User: How does this nanobody sit on SCIN-D from Staphylococcus aureus?
Target sequence: GSTGSSKSETTSHTYQHQALVDQLHELIANTDLNKLSYLNLDAFQKRDILAAHYIAKSAIRTKNLDQMTKAKQRLESIYNSISNPLHSQNN
Starting design: DVQLQASGGGSVQAGGSLRLSCVASQNISNFLSMGWYRQVPGSQRERVALISAERTGYAGSVEGRFTISRDNAKNSIYLQMNNLKPEDSAVYYCRAIGARAYWGQGTQVTVSS

Folding the sequences together gives this model.
């Protein structure tokens, strides 16, 4: 009988997923609504941010690398739009 | 600093249409959201229409009559206002949310009965 060496590949795949999970958790924390209170966001922006958090948490639960990567890209876009000083550079 | 320049206001009879434009001095794809607010003297500014990369949202009083849109290539958002009513008369302001909240100068819309 054949026995594949899937444990080694599974372990490497698990490490890649865990690293991405850690990154997603950090991005969720950096876009927490309490941290963003200085922007005086209304329900419109809050709903978009909370939906992005939900999608990221769902992607973590399913352990789907593609979904996790897309969730990371969305959260990075949100974080960059509110934290990147490029807009204030002309001030 | 981000500059937002609103235009397209004017006077129109009830039932008429106007199209507002707001041009940003920077790439609008970098904002969390943009939108239109309006204010009559003695009142607080009220939300009219908001847009983000994901969706749009409208105040109930304008839903079905107003349409917000954006054109990233022109760094602009627009507000198409149809079936205008005297109650829509106000100064309309463009707003963007990025590193902070930014406001444009207002443009006056006057709807006569």
């Amino acid at each position: 009988g054949s026995t594949g060496s899937s444990k080694s590949e599974t372990t490497s795949h698990t490490y890649q997923h865990q690293a991405l999970v850690d990154q997603l958790h950090e991005l969720i924390a950096n876009t927490d609504l309490n941290k963003l209170s200085y922007l005086n966001l209304d329900a419109f922006q809050k709903r978009d941010i909370l939906a992005a958090h939900y999608i990221a948490k769902s992607a973590i639960r399913t352990k789907n690398l593609d979904q996790m990567t897309k969730a990371k890209q969305r959260l990075e876009s949100i974080y960059n739009s509110i934290s990147n000083p490029l807009h204030s550079q002309n001030n | 600093d981000v500059q937002l320049q609103a235009s397209g206001g004017g006077s129109v009879q009830a039932g008429g249409s106007l199209r507002l434009s707001c041009v940003a001095s920077q790439n609008i794809s970098n904002f969390l959201s943009m939108g239109w607010y309006r204010q009559v003297p003695g009142s607080q500014r009220e939300r009219v229409a908001l847009i983000s990369a994901e969706r749009t949202g409208y105040a109930g009083s304008v839903e079905g009559r107003f349409t917000i849109s954006r054109d990233n290539a022109k760094n602009s958002i627009y507000l198409q206002m149809n079936n205008l009513k005297p109650e829509d008369s106000a100064v309309y302001y463009c707003r963007a949310i990025g590193a902070r909240a930014y406001w444009g100068q207002g443009t006056q819309v006057t709807v006569s009965s």

Model: Structures and binding outcomes here all come from computation, not experiment. Numbering runs sequentially along each chain, without an antibody scheme.

The binder's Ser33, Leu50, Ser52 and Arg55 gather around target Phe44, while its Leu32 rests against Gln45 and Ile78. Salt bridges join binder Arg47, Glu54 and Arg55 to target Asp42, Arg74 and Asp48, respectively. Binder Ala99 makes a backbone hydrogen bond with target Ser81. This design is our first template, and each step modifies the best so far.

User: What does L32N+I51Y do to affinity?

Model: It sharply lowers predicted affinity, leaving no reliable pose. In CDR1, polar asparagine replaces the leucine against target Gln45 and Ile78. In CDR2, bulky tyrosine replaces an isoleucine that only grazes Phe44. Either substitution could be responsible.

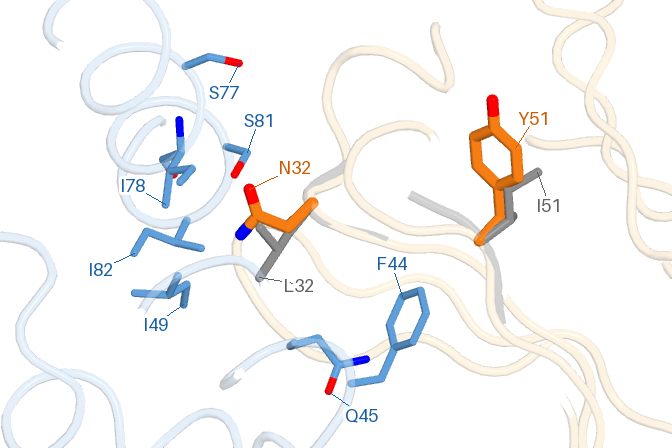
L32N+I51Y overlaid on the template's pose near target Phe44, Gln45 and Ile78, with old side chains gray, new ones orange and target residues blue. Only one of the repeated predictions is pictured each time, with dashes for its possible hydrogen bonds; only those that persist from model to model count as bonds in the text.

User: Would you expect R55N to loosen the binder's hold?

Model: Yes, the modelled hold loosens. Arg55 in CDR2 pairs with target Asp48 and hydrogen-bonds to Phe44's backbone, despite lying against the like-charged target Arg47. Asparagine still touches Phe44 and hydrogen-bonds to Asp48, but the salt bridge and backbone bond go, as does binder Ser33's packing on Phe44. Arginine's charge and reach seem worth the nearby repulsion.

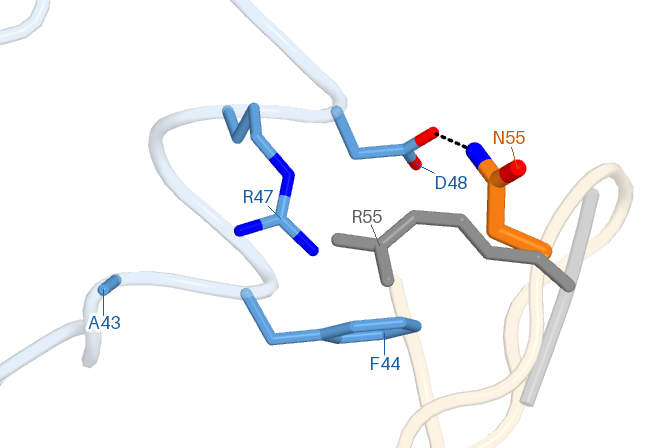
R55N beside target Phe44, Arg47 and Asp48.

User: Is the G98P variant a poorer binder than the template?

Model: Yes, much poorer by prediction, and its placement is uncertain. Gly98 in CDR3 just brushes target Leu39, Ser81 and Ile82. Proline may forbid a backbone shape that glycine allows.

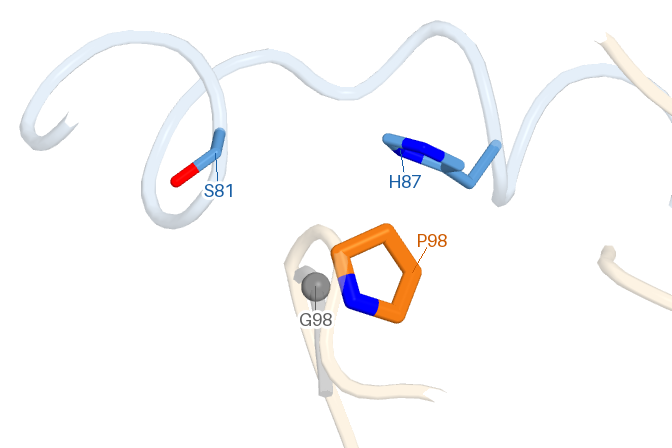
G98P overlaid on the template's pose near target Ser81 and His87.

User: Should S52Q+G98S be considered a downgrade?

Model: Yes, a large computed downgrade, without a dependable pose. Ser52 in CDR2 sits against target Phe44 and hydrogen-bonds to Asp48, where glutamine may be too long. Serine at 98 also adds bulk to CDR3, so the blame cannot be assigned.

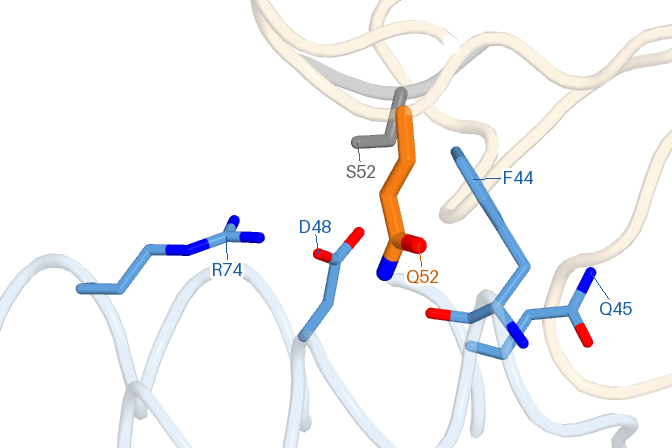
S52Q overlaid on the template's pose near target Phe44 and Asp48.

User: Is Y102G likely to harm binding?

Model: Yes, it is predicted to be very harmful, and the pose becomes doubtful. Tyr102 has no consistent target contact, so contacts do not explain this. Its ring might support CDR3's shape.

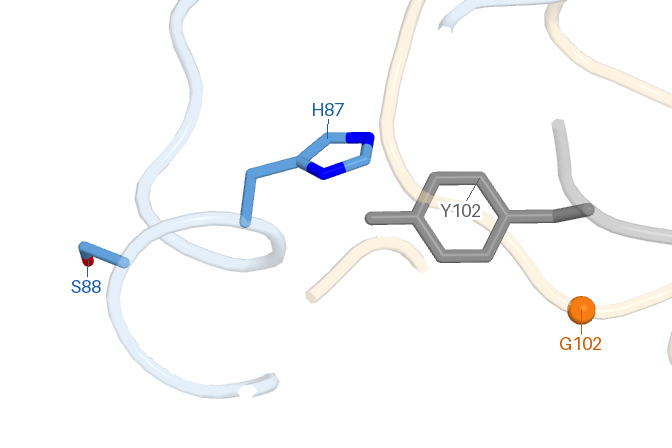
Y102G with target His87 and Ser88.

User: What does E54W do to affinity?

Model: It raises predicted affinity. Glu54 in CDR2 forms a salt bridge with target Arg74. Tryptophan gives that up but lies across Asp48, Arg74 and Ile78, suggesting that broad coverage of this helical surface outweighs the charge pair. This variant becomes the template.

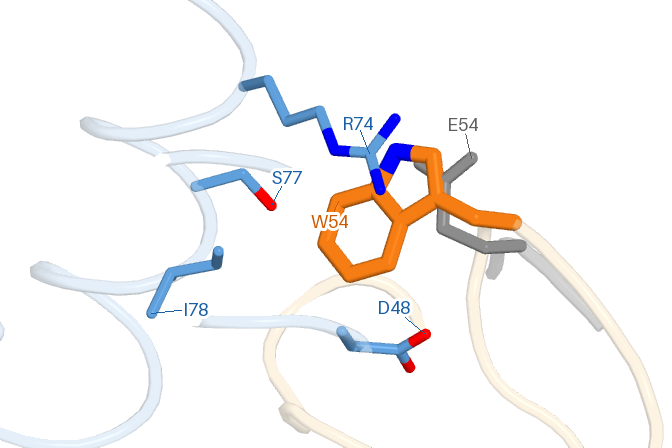
E54W against target Asp48, Arg74 and Ile78.

User: Would you expect I51D+G57S to loosen the hold?

Model: Yes, greatly in the model, which cannot settle on a pose. Both original CDR2 residues only skim target Phe44. Introducing a charge or losing glycine's flexibility could disturb the loop, but this step cannot distinguish them.

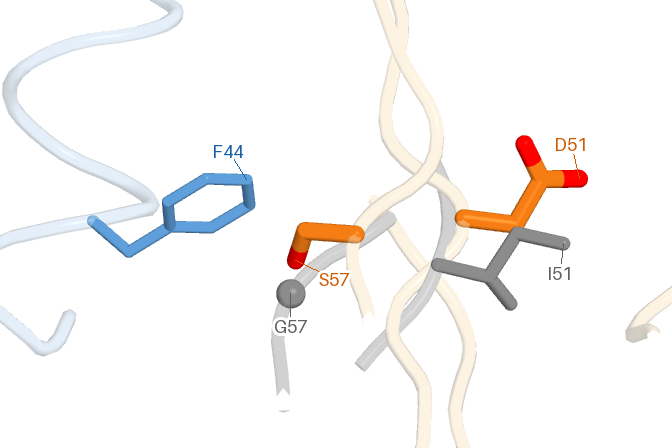
I51D+G57S near target Phe44.

User: Is the W54I+A99S variant a poorer binder?

Model: Yes, it is expected to be far poorer, with no trustworthy pose. Isoleucine offers less surface than tryptophan to target Asp48, Arg74 and Ile78. Serine adds a hydroxyl where CDR3's Ala99 bonds to Ser81's backbone and touches Pro85. Either could matter.

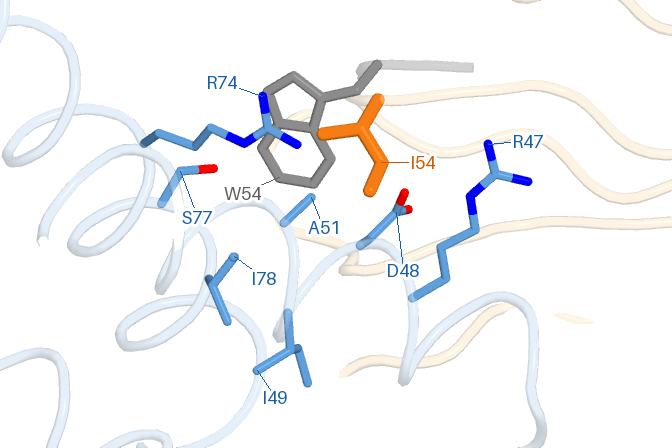
W54I overlaid on the template's pose near target Asp48, Arg74 and Ile78.

User: Would W54Y alone count as a downgrade?

Model: Yes, a steep predicted downgrade, with the pose unresolved. An aromatic ring is apparently not enough. Tyrosine may match neither tryptophan's coverage of target Asp48, Arg74 and Ile78 nor glutamate's attraction to Arg74.

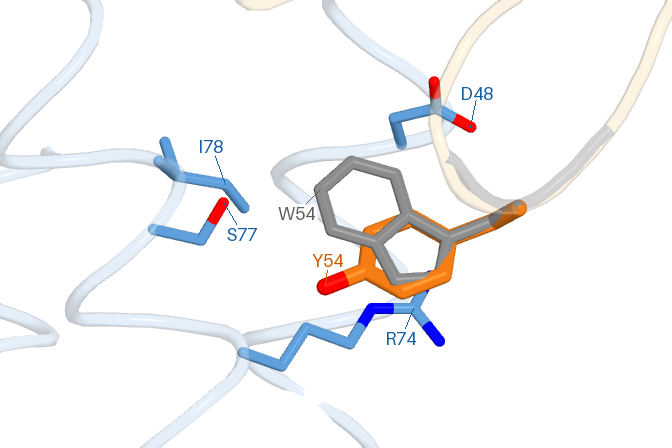
W54Y overlaid on the template's pose near target Asp48, Arg74 and Ile78.

User: Is L32I likely to be harmful?

Model: Yes, modelled binding suffers badly, and no convincing pose emerges. Isoleucine is as large and hydrophobic as leucine but branches nearer the backbone, so the fit against target Gln45 and Ile78 probably depends on shape.

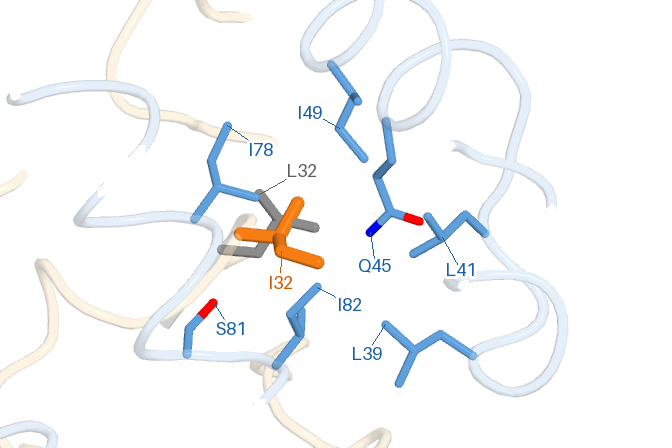
L32I near target Gln45 and Ile78.

User: What does L32F+S33Q do to affinity?

Model: Computed affinity falls steeply, and the placement is unreliable. Both CDR1 side chains grow. Phenylalanine may crowd target Gln45 and Ile78, while glutamine may spoil Ser33's contact with Phe44 and hydrogen bond to Gln45. Their effects cannot be separated.

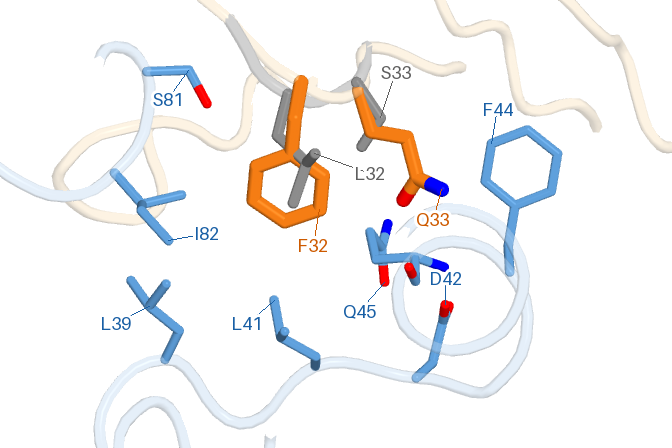
L32F+S33Q overlaid on the template's pose near target Phe44 and Gln45.

User: Would you expect I51T+R100Y to loosen the hold?

Model: No, the predicted hold tightens. Thr51 grazes target Phe44 as isoleucine does. In CDR3, Arg100 brushes Leu39, whereas tyrosine also lightly reaches Asn84 and Leu86. Elsewhere, binder Asn30's backbone gains a hydrogen bond to Ser81, Ser33 packs against Gln45, and Arg95 bonds to Leu39's backbone. The interface may seat better overall, though this step credits neither substitution individually. Both enter the template.

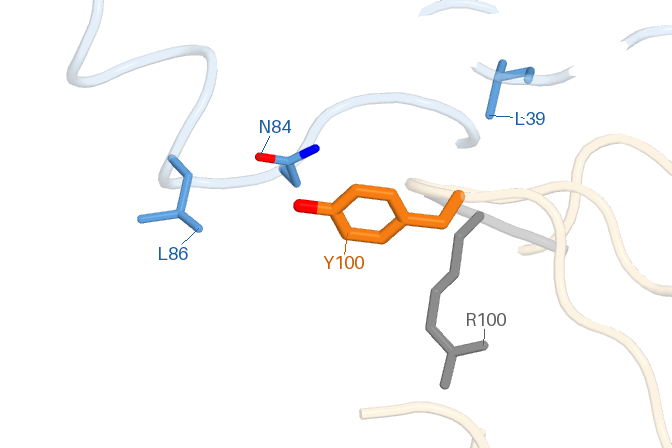
R100Y beside target Leu39, Asn84 and Leu86.

User: Is the T51S+A99V variant a poorer binder?

Model: Yes, far poorer in the prediction, which gives no firm pose. Ala99 now rests on target Asn84, where branched valine might not fit. Thr51, marginal to Phe44, also loses a methyl group, so the cause is ambiguous.

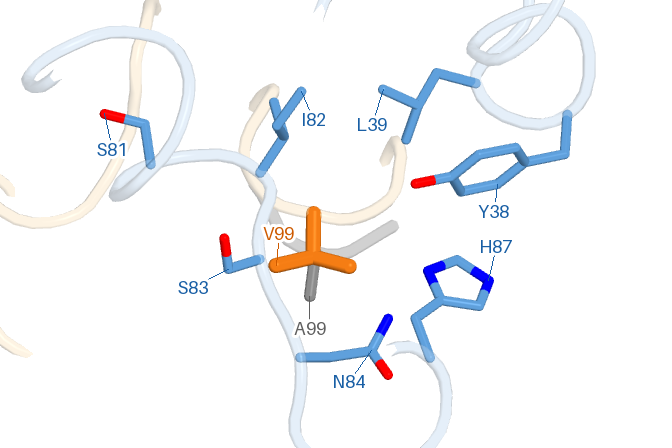
A99V overlaid on the template's pose near target Ser81 and Asn84.

User: Should the reversion Y100R be considered a downgrade?

Model: Yes, a large predicted downgrade. Arginine keeps only the faint contact with target Leu39, losing Asn84 and Leu86, and binder Ala99 no longer packs against Asn84. Because Thr51 stays, this isolates Tyr100's value in this template. Its ring may help position CDR3.

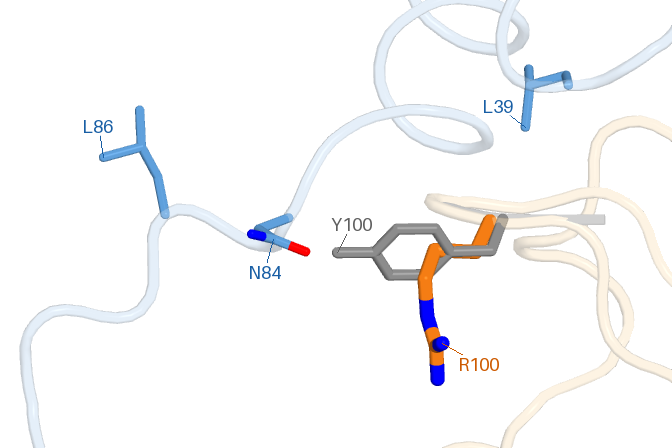
Y100R beside target Leu39, Asn84 and Leu86.

User: Is S52L likely to be harmful?

Model: Yes, it is expected to be severely harmful, leaving the pose in doubt. Leucine cannot make serine's hydrogen bond to target Asp48 and may crowd Phe44. Together with the glutamine variant, this suggests limited room.

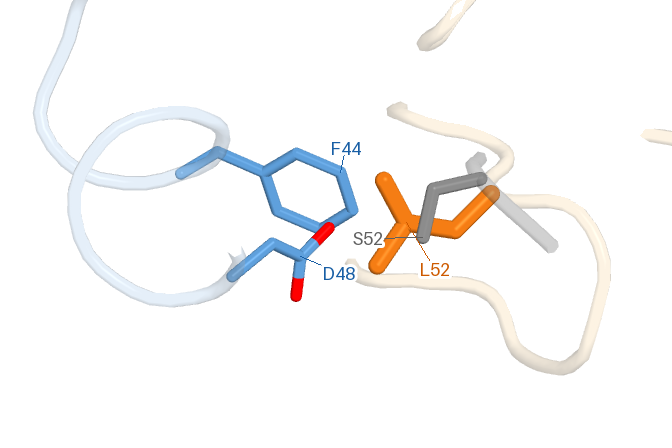
S52L overlaid on the template's pose near target Phe44 and Asp48.

User: What does L50A do to affinity?

Model: It raises modelled affinity. Alanine in CDR2 retains leucine's contact with target Phe44, and the binder's framework Arg47 now packs against that ring too. The smaller side chain plausibly lets its neighbours close in. The template takes this substitution.

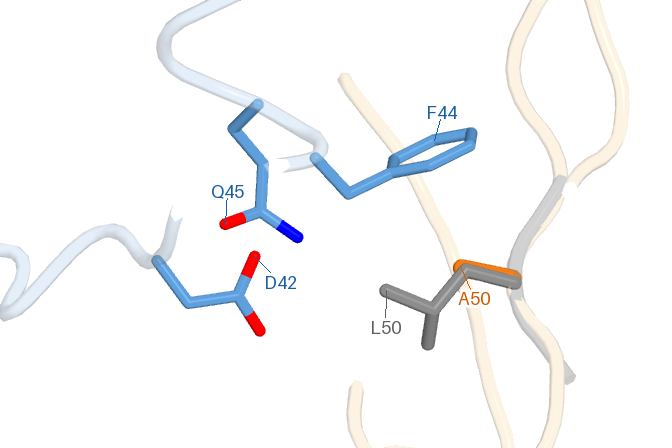
L50A near target Asp42, Phe44 and Gln45.

User: Would you expect R55L to loosen the hold?

Model: Yes, the predicted hold weakens greatly, with no credible pose. Leucine removes the like-charge pairing with target Arg47, but can form neither the Asp48 salt bridge nor the hydrogen bond to Phe44's backbone. Asparagine's milder setback fits a need for polar bonding here.

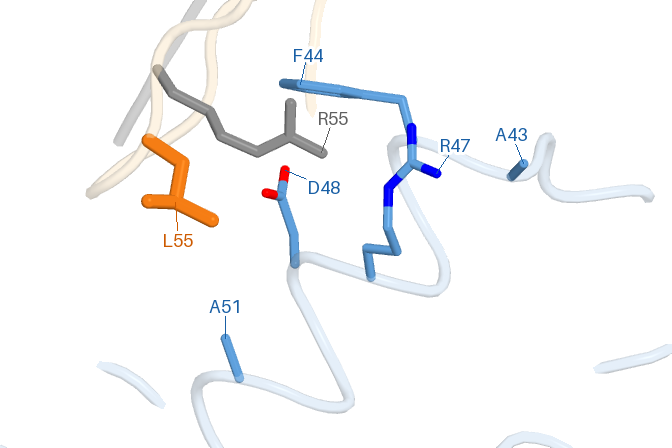
R55L near target Phe44, Arg47 and Asp48.

User: Which design comes out best overall?

Model: The one carrying L50A+I51T+E54W+R100Y, which has a confidently modelled interface and is predicted to bind far better than the start.
Final design: DVQLQASGGGSVQAGGSLRLSCVASQNISNFLSMGWYRQVPGSQRERVAATSAWRTGYAGSVEGRFTISRDNAKNSIYLQMNNLKPEDSAVYYCRAIGAYAYWGQGTQVTVSS

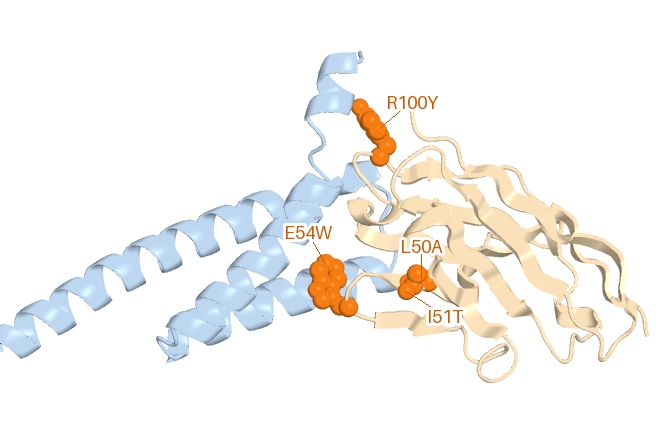
The final complex, with the target pale blue, the binder pale orange and side chains that differ from the start as orange spheres.

User: What does this target want from a binder?

Model: The predictions favor surrounding target Phe44 with small side chains: Ala50, plus Ser33 and Ser52, which also hydrogen-bond to Gln45 and Asp48. They favor tryptophan at 54, covering target Asp48, Arg74, Ser77 and Ile78, and leucine at 32, against Gln45, Ile78 and Ile82.

Binder arginines answer the target's acids: Arg55 pairs with Asp48, while Arg47 and Arg95 pair with Asp42, which also accepts a hydrogen bond from binder Tyr37. Of these, only position 55 is varied here. In CDR3, Ile97 and Ala101 pack against target Leu39, and tyrosine is preferred at 100 alongside Thr51.

The predictions disfavor bulk at 52, neutral replacements for Arg55, proline at 98 and glycine at 102. Even conservative-looking swaps such as L32I and W54Y are costly in the model, so shape appears to matter as much as chemical class.